# Editing a minibinder against a DUF1845 domain-containing protein

The target is a DUF1845 domain-containing protein from Gammaproteobacteria.

Target sequence: MAEVEARKKRKSREGDKRPISRPTFHQKLEINSLQAQRVMDRNFDRVAKALFSTDVILRIIGDRDEVNEVEEIIRNQIEKASDDIMESSNQLKKLMKDNGIEDIPGYSAPTSYSIEITSPQIAQYAHLIRSLDNLMILVDTLWLNSVLTGKQRSDATYQWQQRLLNLASKIIGMERRARNSARNKGKEKEVEREAPKQDEQEDDTENES

Starting binder: RKFSKKALKKFDKAFKKATKSDNPSDEALDELFDAFLDLEFEDLDDDDDDDEDEEELDEELEKYMEMFKKALEKRNKQ

Backbone model:
């Protein structure tokens, strides 16, 4: 949205700094379950922006111990959630086999998300949500086959949604801490240039309703 | 730092609905959880620099989460 307006403003000037060329993968992520769609809809953009900004801010700070500590915390948090999802998925797959269930359901409203992978942690997070979607599909499968009650399904889905929300909150909090650290080290101007905070409700035009 | 009035009203309404009976419906619990998610998510969107209240808001958010957990525990016991 703001990128187009920034380009229009800059075309009237010569010698302006050009944008930093950054590598990006584009990936499509198909999500079937309601719960994983909620995580995508509520959390992904915020978390992806926080992960990107944190990566940029840590490079600007340049304190190797702080960079390593923050990156390790983030990676471990995502890996632990991913490992726990995989463990639960394996348990549910075993339960399906023990009950002779081979088919998974189709979904009436799958959603395809176009995402940009601008750091390894964003790729990790996208894979985590895909893993959540797969786990929710197994829960739905067992519920539709009467192996799980509606209450058991609800408990599982609330617990995993909360787990992903807690992770999102932690990641966003890490970005805030990184920004505060950069400010304390006198790097605020560089951070604002490379990883600006995005205004959520700013009107880009002078139009009034 | 404060929670959105809109999100608080949604949570209060959903909580009253979920606790109206001893056996809340799945829909009532789902609505309460959605209201909790809106409350916590809008706190994540707050870009006020009022850091001194951050611990107080985290404590208050935990209270709302505990309210949901108690409603869910009633369902799980049944």
């Amino acid at each position: 949205m703001a990128e187009v307006e920034a380009r229009k403003k800059r075309k009237s000037r010569e010698g302006d700094k050009r944008p930093i060329s950054r590598p990006t993968f584009h990936q499509k992520l198909e999500i079937n379950s309601l719960q994983a769609q909620r995580v995508m809809d509520r959390n992904f953009d915020r978390v992806a922006k926080a992960l990107f900004s944190t990566d940029v801010i840590l490079r600007i700070i340049g304190d190797r111990d702080e960079v390593n500590e923050v990156e390790e915390i983030i990676r471990n948090q995502i890996e632990k959630a991913s490992d726990d999802i995989m463990e639960s998925s394996n348990q549910l797959k075993k339960l399906m086999k023990d009950n002779g269930i081979e088919d998974i359901p189709g979904y009436s409203a799958p959603t395809s998300y176009s995402i940009e992978i601008t750091s390894p942690q964003i790729a990790q997070y996208a894979h985590l949500i895909r893993s959540l979607d797969n786990l929710m599909i197994l829960v739905d499968t067992l519920w539709l086959n009467s192996v799980l009650t509606g209450k058991q399904r609800s408990d599982a889905t609330y617990q995993w949604q909360q787990r992903l929300l807690n992770l999102a909150s932690k990641i966003i909090g890490m970005e805030r801490r990184a920004r505060n650290s950069a400010r304390n080290k006198g790097k605020e101007k560089e951070v604002e240039r490379e990883a600006p905070k995005q205004d959520e409700q700013e009107d880009d035009t002078e139009n009034e309703s | 730092r404060k929670f959105s009035k809109k999100a608080l009203k949604k949570f209060d309404k959903a909580f009253k609905k979920a606790t109206k009976s001893d056996n809340p419906s799945d829909e009532a619990l789902d609505e309460l959880f959605d209201a909790f998610l809106d409350l916590e998510f809008e706190d994540l969107d707050d870009d006020d620099d009022d850091d001194e209240d951050e611990e107080e808001l985290d404590e208050e958010l935990e209270k709302y989460m505990e309210m949901f957990k108690k409603a869910l525990e009633k369902r799980n016991k049944q």

Every structure and every change in binding described here is computed, not measured.

## L29→M and L37→E

The starting binder has no reliable placement, so its helix 2 residues L29 and L37 have no assignable contacts. What do L29→M and L37→E do?

Prediction: The mutant scores above the start and becomes the current lead. M29 rests on target Y158, while E37 lies against target L165 and forms a salt bridge with target R42. Matching that positive charge may help settle the binder.

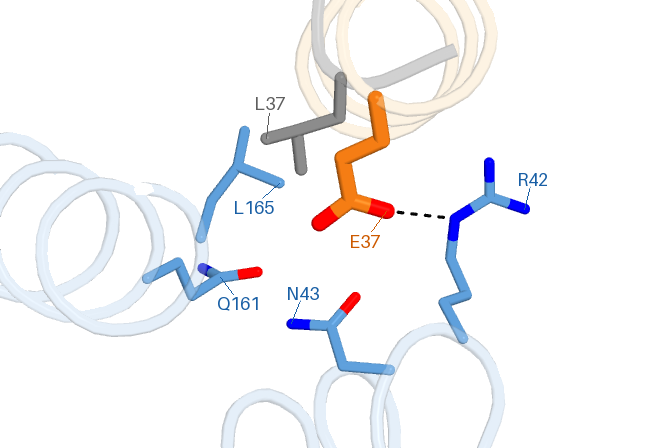
L37→E near target R42, N43, Q161 and L165, with the old side chain gray, the new one orange and target residues blue. Each close-up shows one of several predicted models, with close polar atoms joined by dashes; only those that persist from model to model count as bonds in the text.

## D49→Q and F68→N

Binder loop residue D49 pairs with target R183, and F68 in helix 3 leans on target Y158. How do D49→Q and F68→N fare?

Prediction: The mutant scores far below the current lead and is dropped. It cannot be docked with confidence, plausibly because a charge pair and an aromatic contact disappear together.

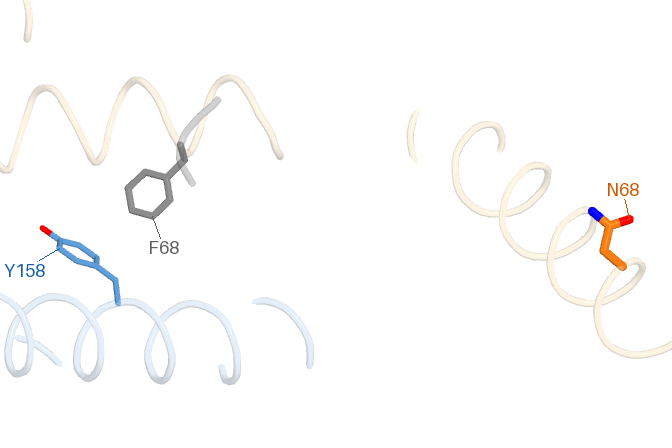
F68→N beside target Y158, with the mutant laid onto the earlier design's pose.

## D26→E and M65→A

Binder D26 grazes target R153 and Y158, while M65 sits against target Q162. What follows from D26→E and M65→A?

Prediction: The modelled interaction gets weaker, so neither edit stays. E26 remains peripheral, and A65 makes no lasting contact, probably because alanine is too short.

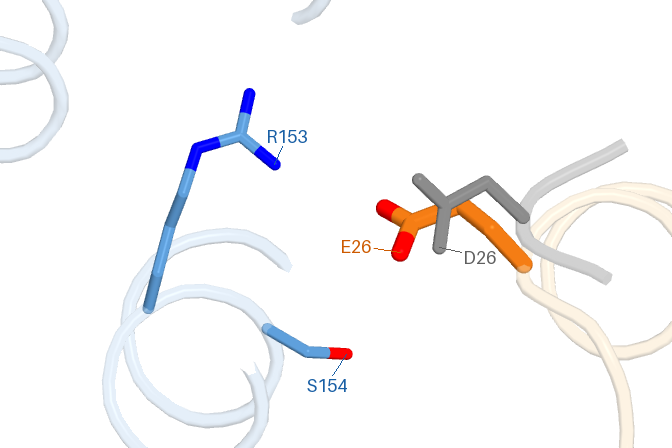
D26→E near target R153 and S154.

## D47→I and R75→Y

Binder D47 lies near the like-charged target D199, and R75 hydrogen-bonds to target S154. What about D47→I with R75→Y?

Prediction: This pair underperforms in silico and is set aside. I47 meets target R176, and Y75 touches target S154 without the hydrogen bond. That loss may outweigh any relief from repulsion.

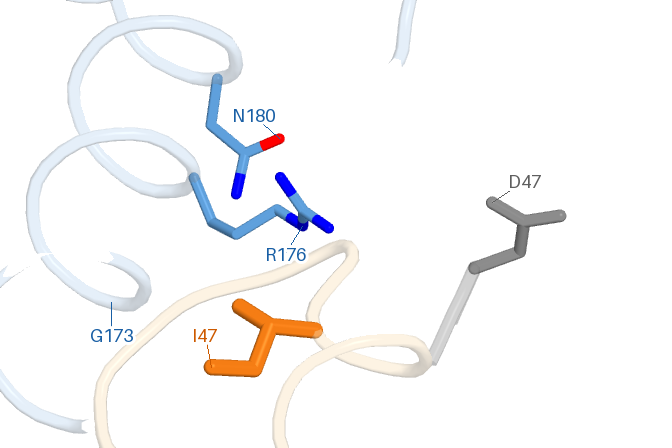
D47→I near target G173, R176 and N180, with the old binder laid onto the new pose.

## D30→S and D38→I

Binder D30 touches target R38 and hydrogen-bonds to target Y158; binder D38 pairs with target R42. What happens with D30→S and D38→I?

Prediction: The edits are expected to hurt badly and are discarded. No dependable pose remains, suggesting that this arginine-rich patch needs acidic partners.

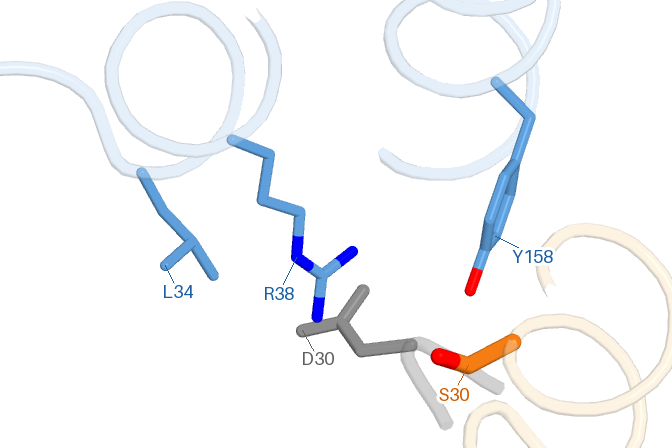
D30→S near target L34, R38 and Y158.

## F33→L and E54→F

Binder F33 lies against target Y158, Q161 and Q162, while E54 only brushes target R176. How do F33→L and E54→F compare?

Prediction: The modelled interaction gets much stronger, making this the current lead. The binder shifts: L33 contacts target R38 and Q161, F54 covers target R176 and N180, and binder D26 hydrogen-bonds to target S154 and Y158. An aromatic ring can suit arginine's flat face, though the smaller leucine may also allow a better fit.

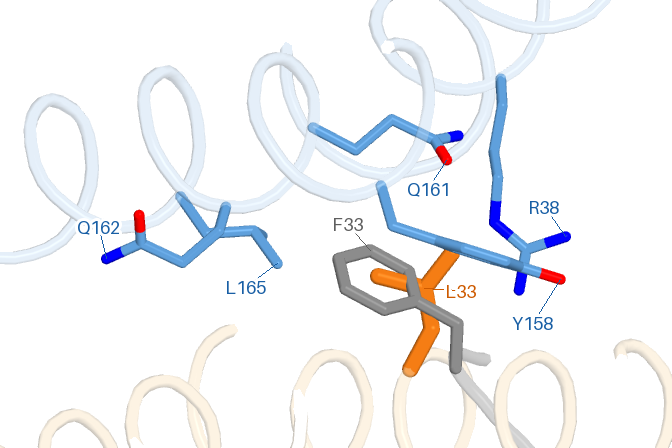
F33→L near target R38, Y158, Q161, Q162 and L165.

## D51→M and M65→I

Binder D51 skims target R183, and M65 spans target Q162, L165 and N166. What do D51→M and M65→I bring?

Prediction: Scoring far below the current lead, the mutant is rejected. M51 reaches target R176, but I65 keeps only target N166. The binder moves and its E37 loses the salt bridge to target R38, so the edits may disturb the wider fit.

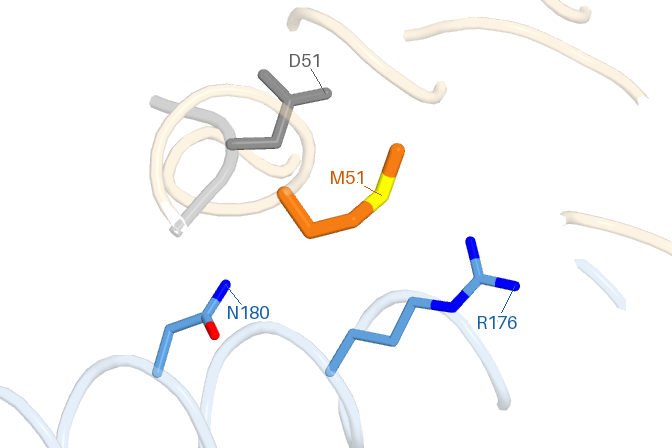
D51→M near target R176 and N180, with the old binder laid onto the new pose.

## E40→V and L72→V

Binder E40 touches target L165 and hydrogen-bonds to target S169; L72 rests on target Y158 and Q159. How do E40→V and L72→V perform?

Prediction: The mutant outperforms the current lead in silico and replaces it. V40 still touches target S169, and V72 keeps the leucine's partners. The contacts do not explain the gain, though removing a charge beside target L165 might help.

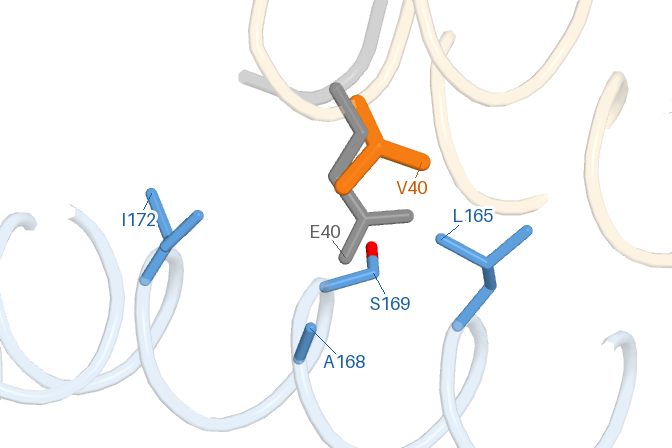
E40→V near target L165, A168, S169 and I172.

## F36→H and V40→L

Binder F36 meets target L165, and V40 meets target S169. What comes of F36→H and V40→L?

Prediction: The modelled interaction gets far weaker, and the current lead stands. The binder's placement becomes uncertain. Histidine may be too polar for this patch, or leucine too bulky.

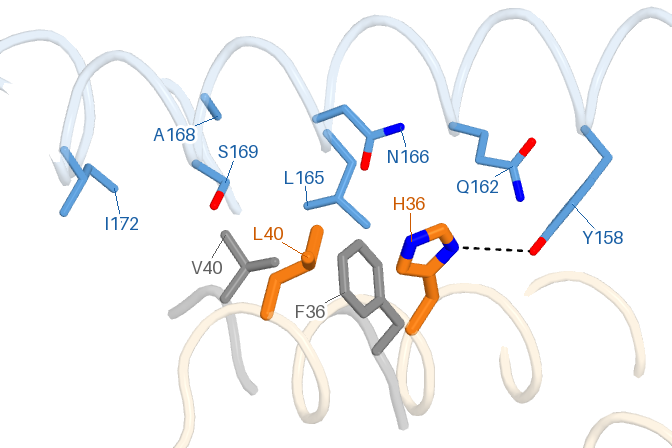
V40→L and F36→H near target Y158, Q162, L165 and S169.

## N23→K and R75→E

Binder N23 grazes target K151. Binder R75 pairs with target D155, touches Y158 and makes a backbone hydrogen bond with K151. What do N23→K and R75→E change?

Prediction: They are expected to hurt considerably and are not kept. K23 finds no stable partner. E75 retains the backbone bond but faces target D155 with a like charge, probably turning attraction into repulsion.

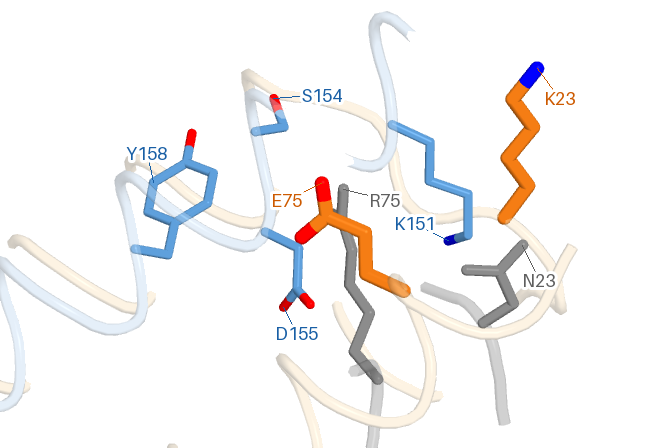
R75→E and N23→K near target K151, S154, D155 and Y158.

## D43→F and N76→M

Binder D43 has no persistent contact, and N76 sits against target D155. How do D43→F and N76→M turn out?

Prediction: The mutant scores above the current lead and takes over. F43 just reaches target R176, and M76 stays on target D155. These modest contacts leave the gain unexplained.

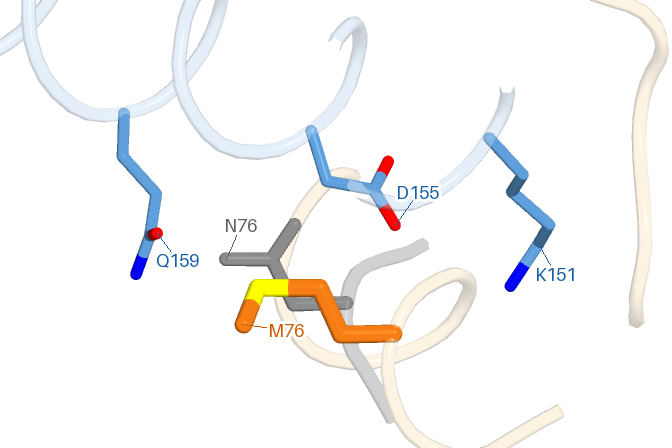
N76→M near target K151, D155 and Q159.

## K17→E, L44→M and D51→E

Binder K17 has no regular target partner. L44 touches target S169 and I172 and makes a backbone hydrogen bond with R176, while D51 brushes target N180 and R183. What about K17→E, L44→M and D51→E?

Prediction: The combination underperforms in silico and is dropped. M44 lies on target I172 and R176, E51 pairs with target R183, and E17 stays unengaged. Binder L33, F36 and V40 lose some packing, which may offset the new salt bridge.

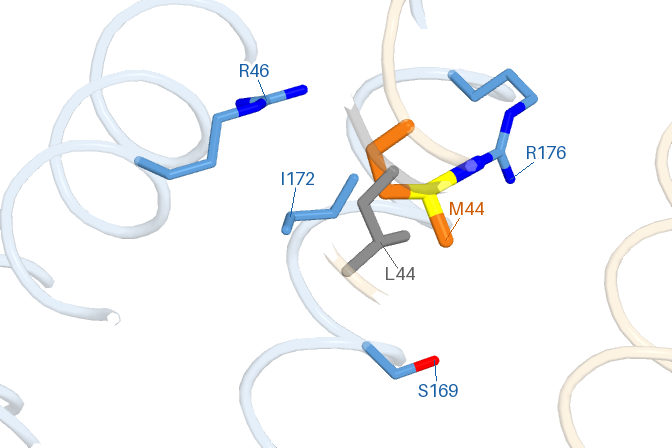
L44→M near target R46, S169, I172 and R176.

## K17→E and M65→L

Binder K17 lacks a steady contact, while M65 touches target L165 and N166. How does K17→E fare with M65→L?

Prediction: The modelled interaction gets weaker, leaving the current lead in place. L65 keeps only target N166, and E17 gains nothing. Thinner packing could be responsible, as could an indirect effect of the charge reversal.

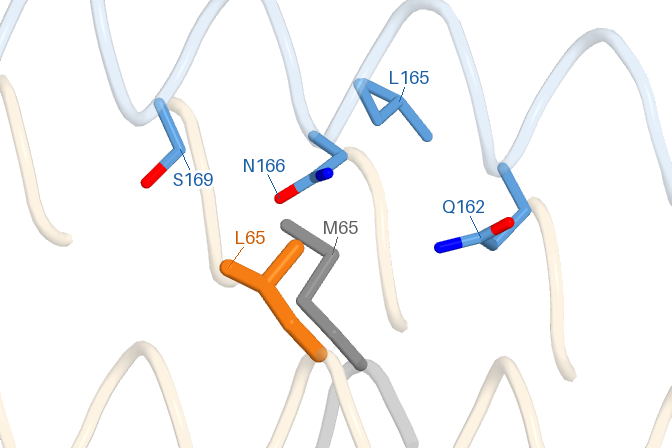
M65→L near target Q162, L165, N166 and S169.

## V40→F, F41→W and L61→D

Binder V40 touches target L165, F41 lies across target R42, N43, R46 and L165, and L61 skims target S169. What follows from V40→F, F41→W and L61→D?

Prediction: The mutant scores far below the current lead and is discarded. F40 adds target S169, W41 hydrogen-bonds to target N43, and D61 pairs with target K170. However, the binder shifts and its D26 and D30 lose hydrogen bonds, perhaps because the larger rings crowd the interface.

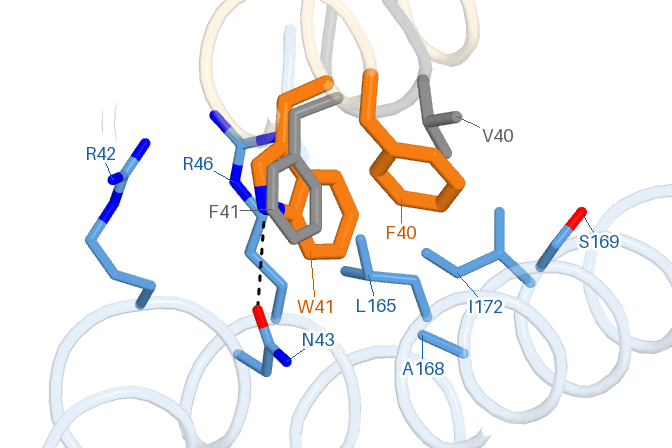
F41→W and V40→F near target R42, N43, R46, L165 and S169.

## L44→M, D51→E and D58→E

Binder L44 contacts target S169, I172 and R176, D51 grazes target N180 and R183, and D58 has no consistent partner. What do L44→M, D51→E and D58→E do together?

Prediction: They are expected to help, and this mutant becomes the current lead. M44 nestles against target R46, A168 and I172, E51 touches target N180, and E58 forms a salt bridge with target R177. The first two edits lost ground alongside K17→E, so the difference likely reflects glutamate's longer reach at 58, keeping K17, or both.

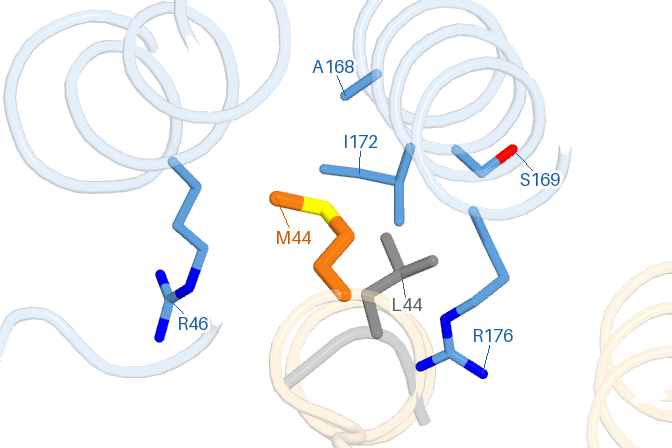
L44→M near target R46, A168, S169, I172 and R176.

## F36→L, M65→L and K69→E

Binder F36, M65 and K69 touch target L165, N166 and Q162, respectively. How do F36→L, M65→L and K69→E compare?

Prediction: The mutant scores about level with the current lead, which stays. Each position keeps its partner, and L65 adds target L165 and a backbone hydrogen bond with target Q162. Preserved packing may explain the tie.

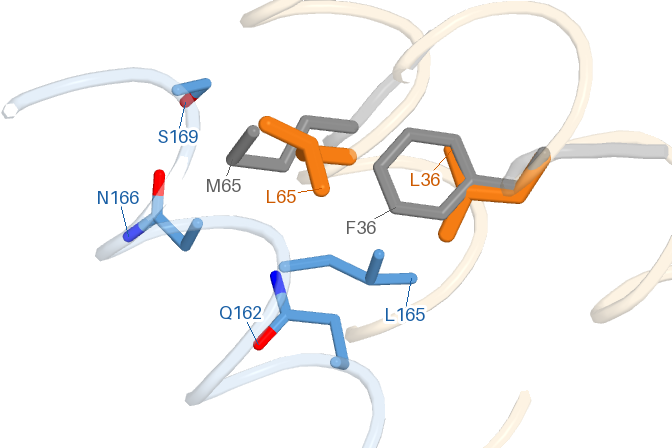
M65→L and F36→L near target Q162, L165, N166 and S169.

## L39→A, D48→T and K69→E

Binder L39 makes no sustained contact, D48 has a backbone hydrogen bond with target R176, and K69 touches target Q162. What happens with L39→A, D48→T and K69→E?

Prediction: The modelled interaction is essentially unchanged, so the edits are not adopted. A39 stays unengaged, while T48 and E69 keep the same contacts, which apparently depend little on charge.

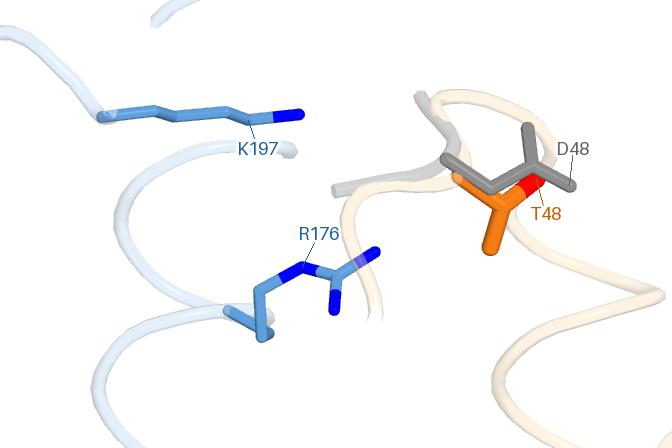
D48→T near target R176 and K197.

## What this target wants

The best design combines L29→M, F33→L, L37→E, E40→V, D43→F, L44→M, D51→E, E54→F, D58→E, L72→V and N76→M. It scores far above the start, with a confidently predicted interface.

Final binder: RKFSKKALKKFDKAFKKATKSDNPSDEAMDELLDAFEDLVFEFMDDDDDDEEDFEELEEELEKYMEMFKKAVEKRMKQ

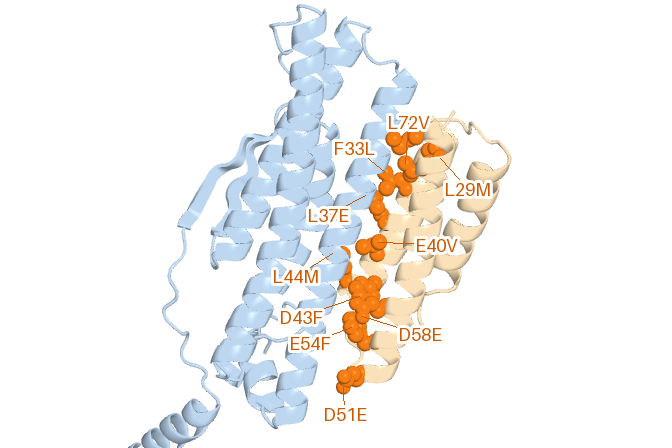
The final complex, with the target pale blue, the binder pale orange and side chains that differ from the start as orange spheres.

Because the edits came in groups, individual preferences remain inferences. The predictions favor nonpolar side chains along the target helix running from Y158 to R176: binder M29, L33, F36, V40, F43 and M44 from helix 2, and F54, M65, F68 and V72 from helix 3.

Around that core, they favor complementary charges. Binder D34 and E37 meet target R42, with E37 also reaching target R38. Binder D45, D46, D49 and E58 pair with target R46, R176, K197 and R177, respectively, and binder R75 pairs with target D155. Binder D26 and D30 add hydrogen bonds at target S154 and Y158.

The predictions argue against stripping acids from the face near target R38 and R42, enlarging binder V40, making F36 or F68 polar, placing alanine or isoleucine at 65, and reversing the charge at 17 or 75. Binder positions 39, 48 and 69 appear more forgiving.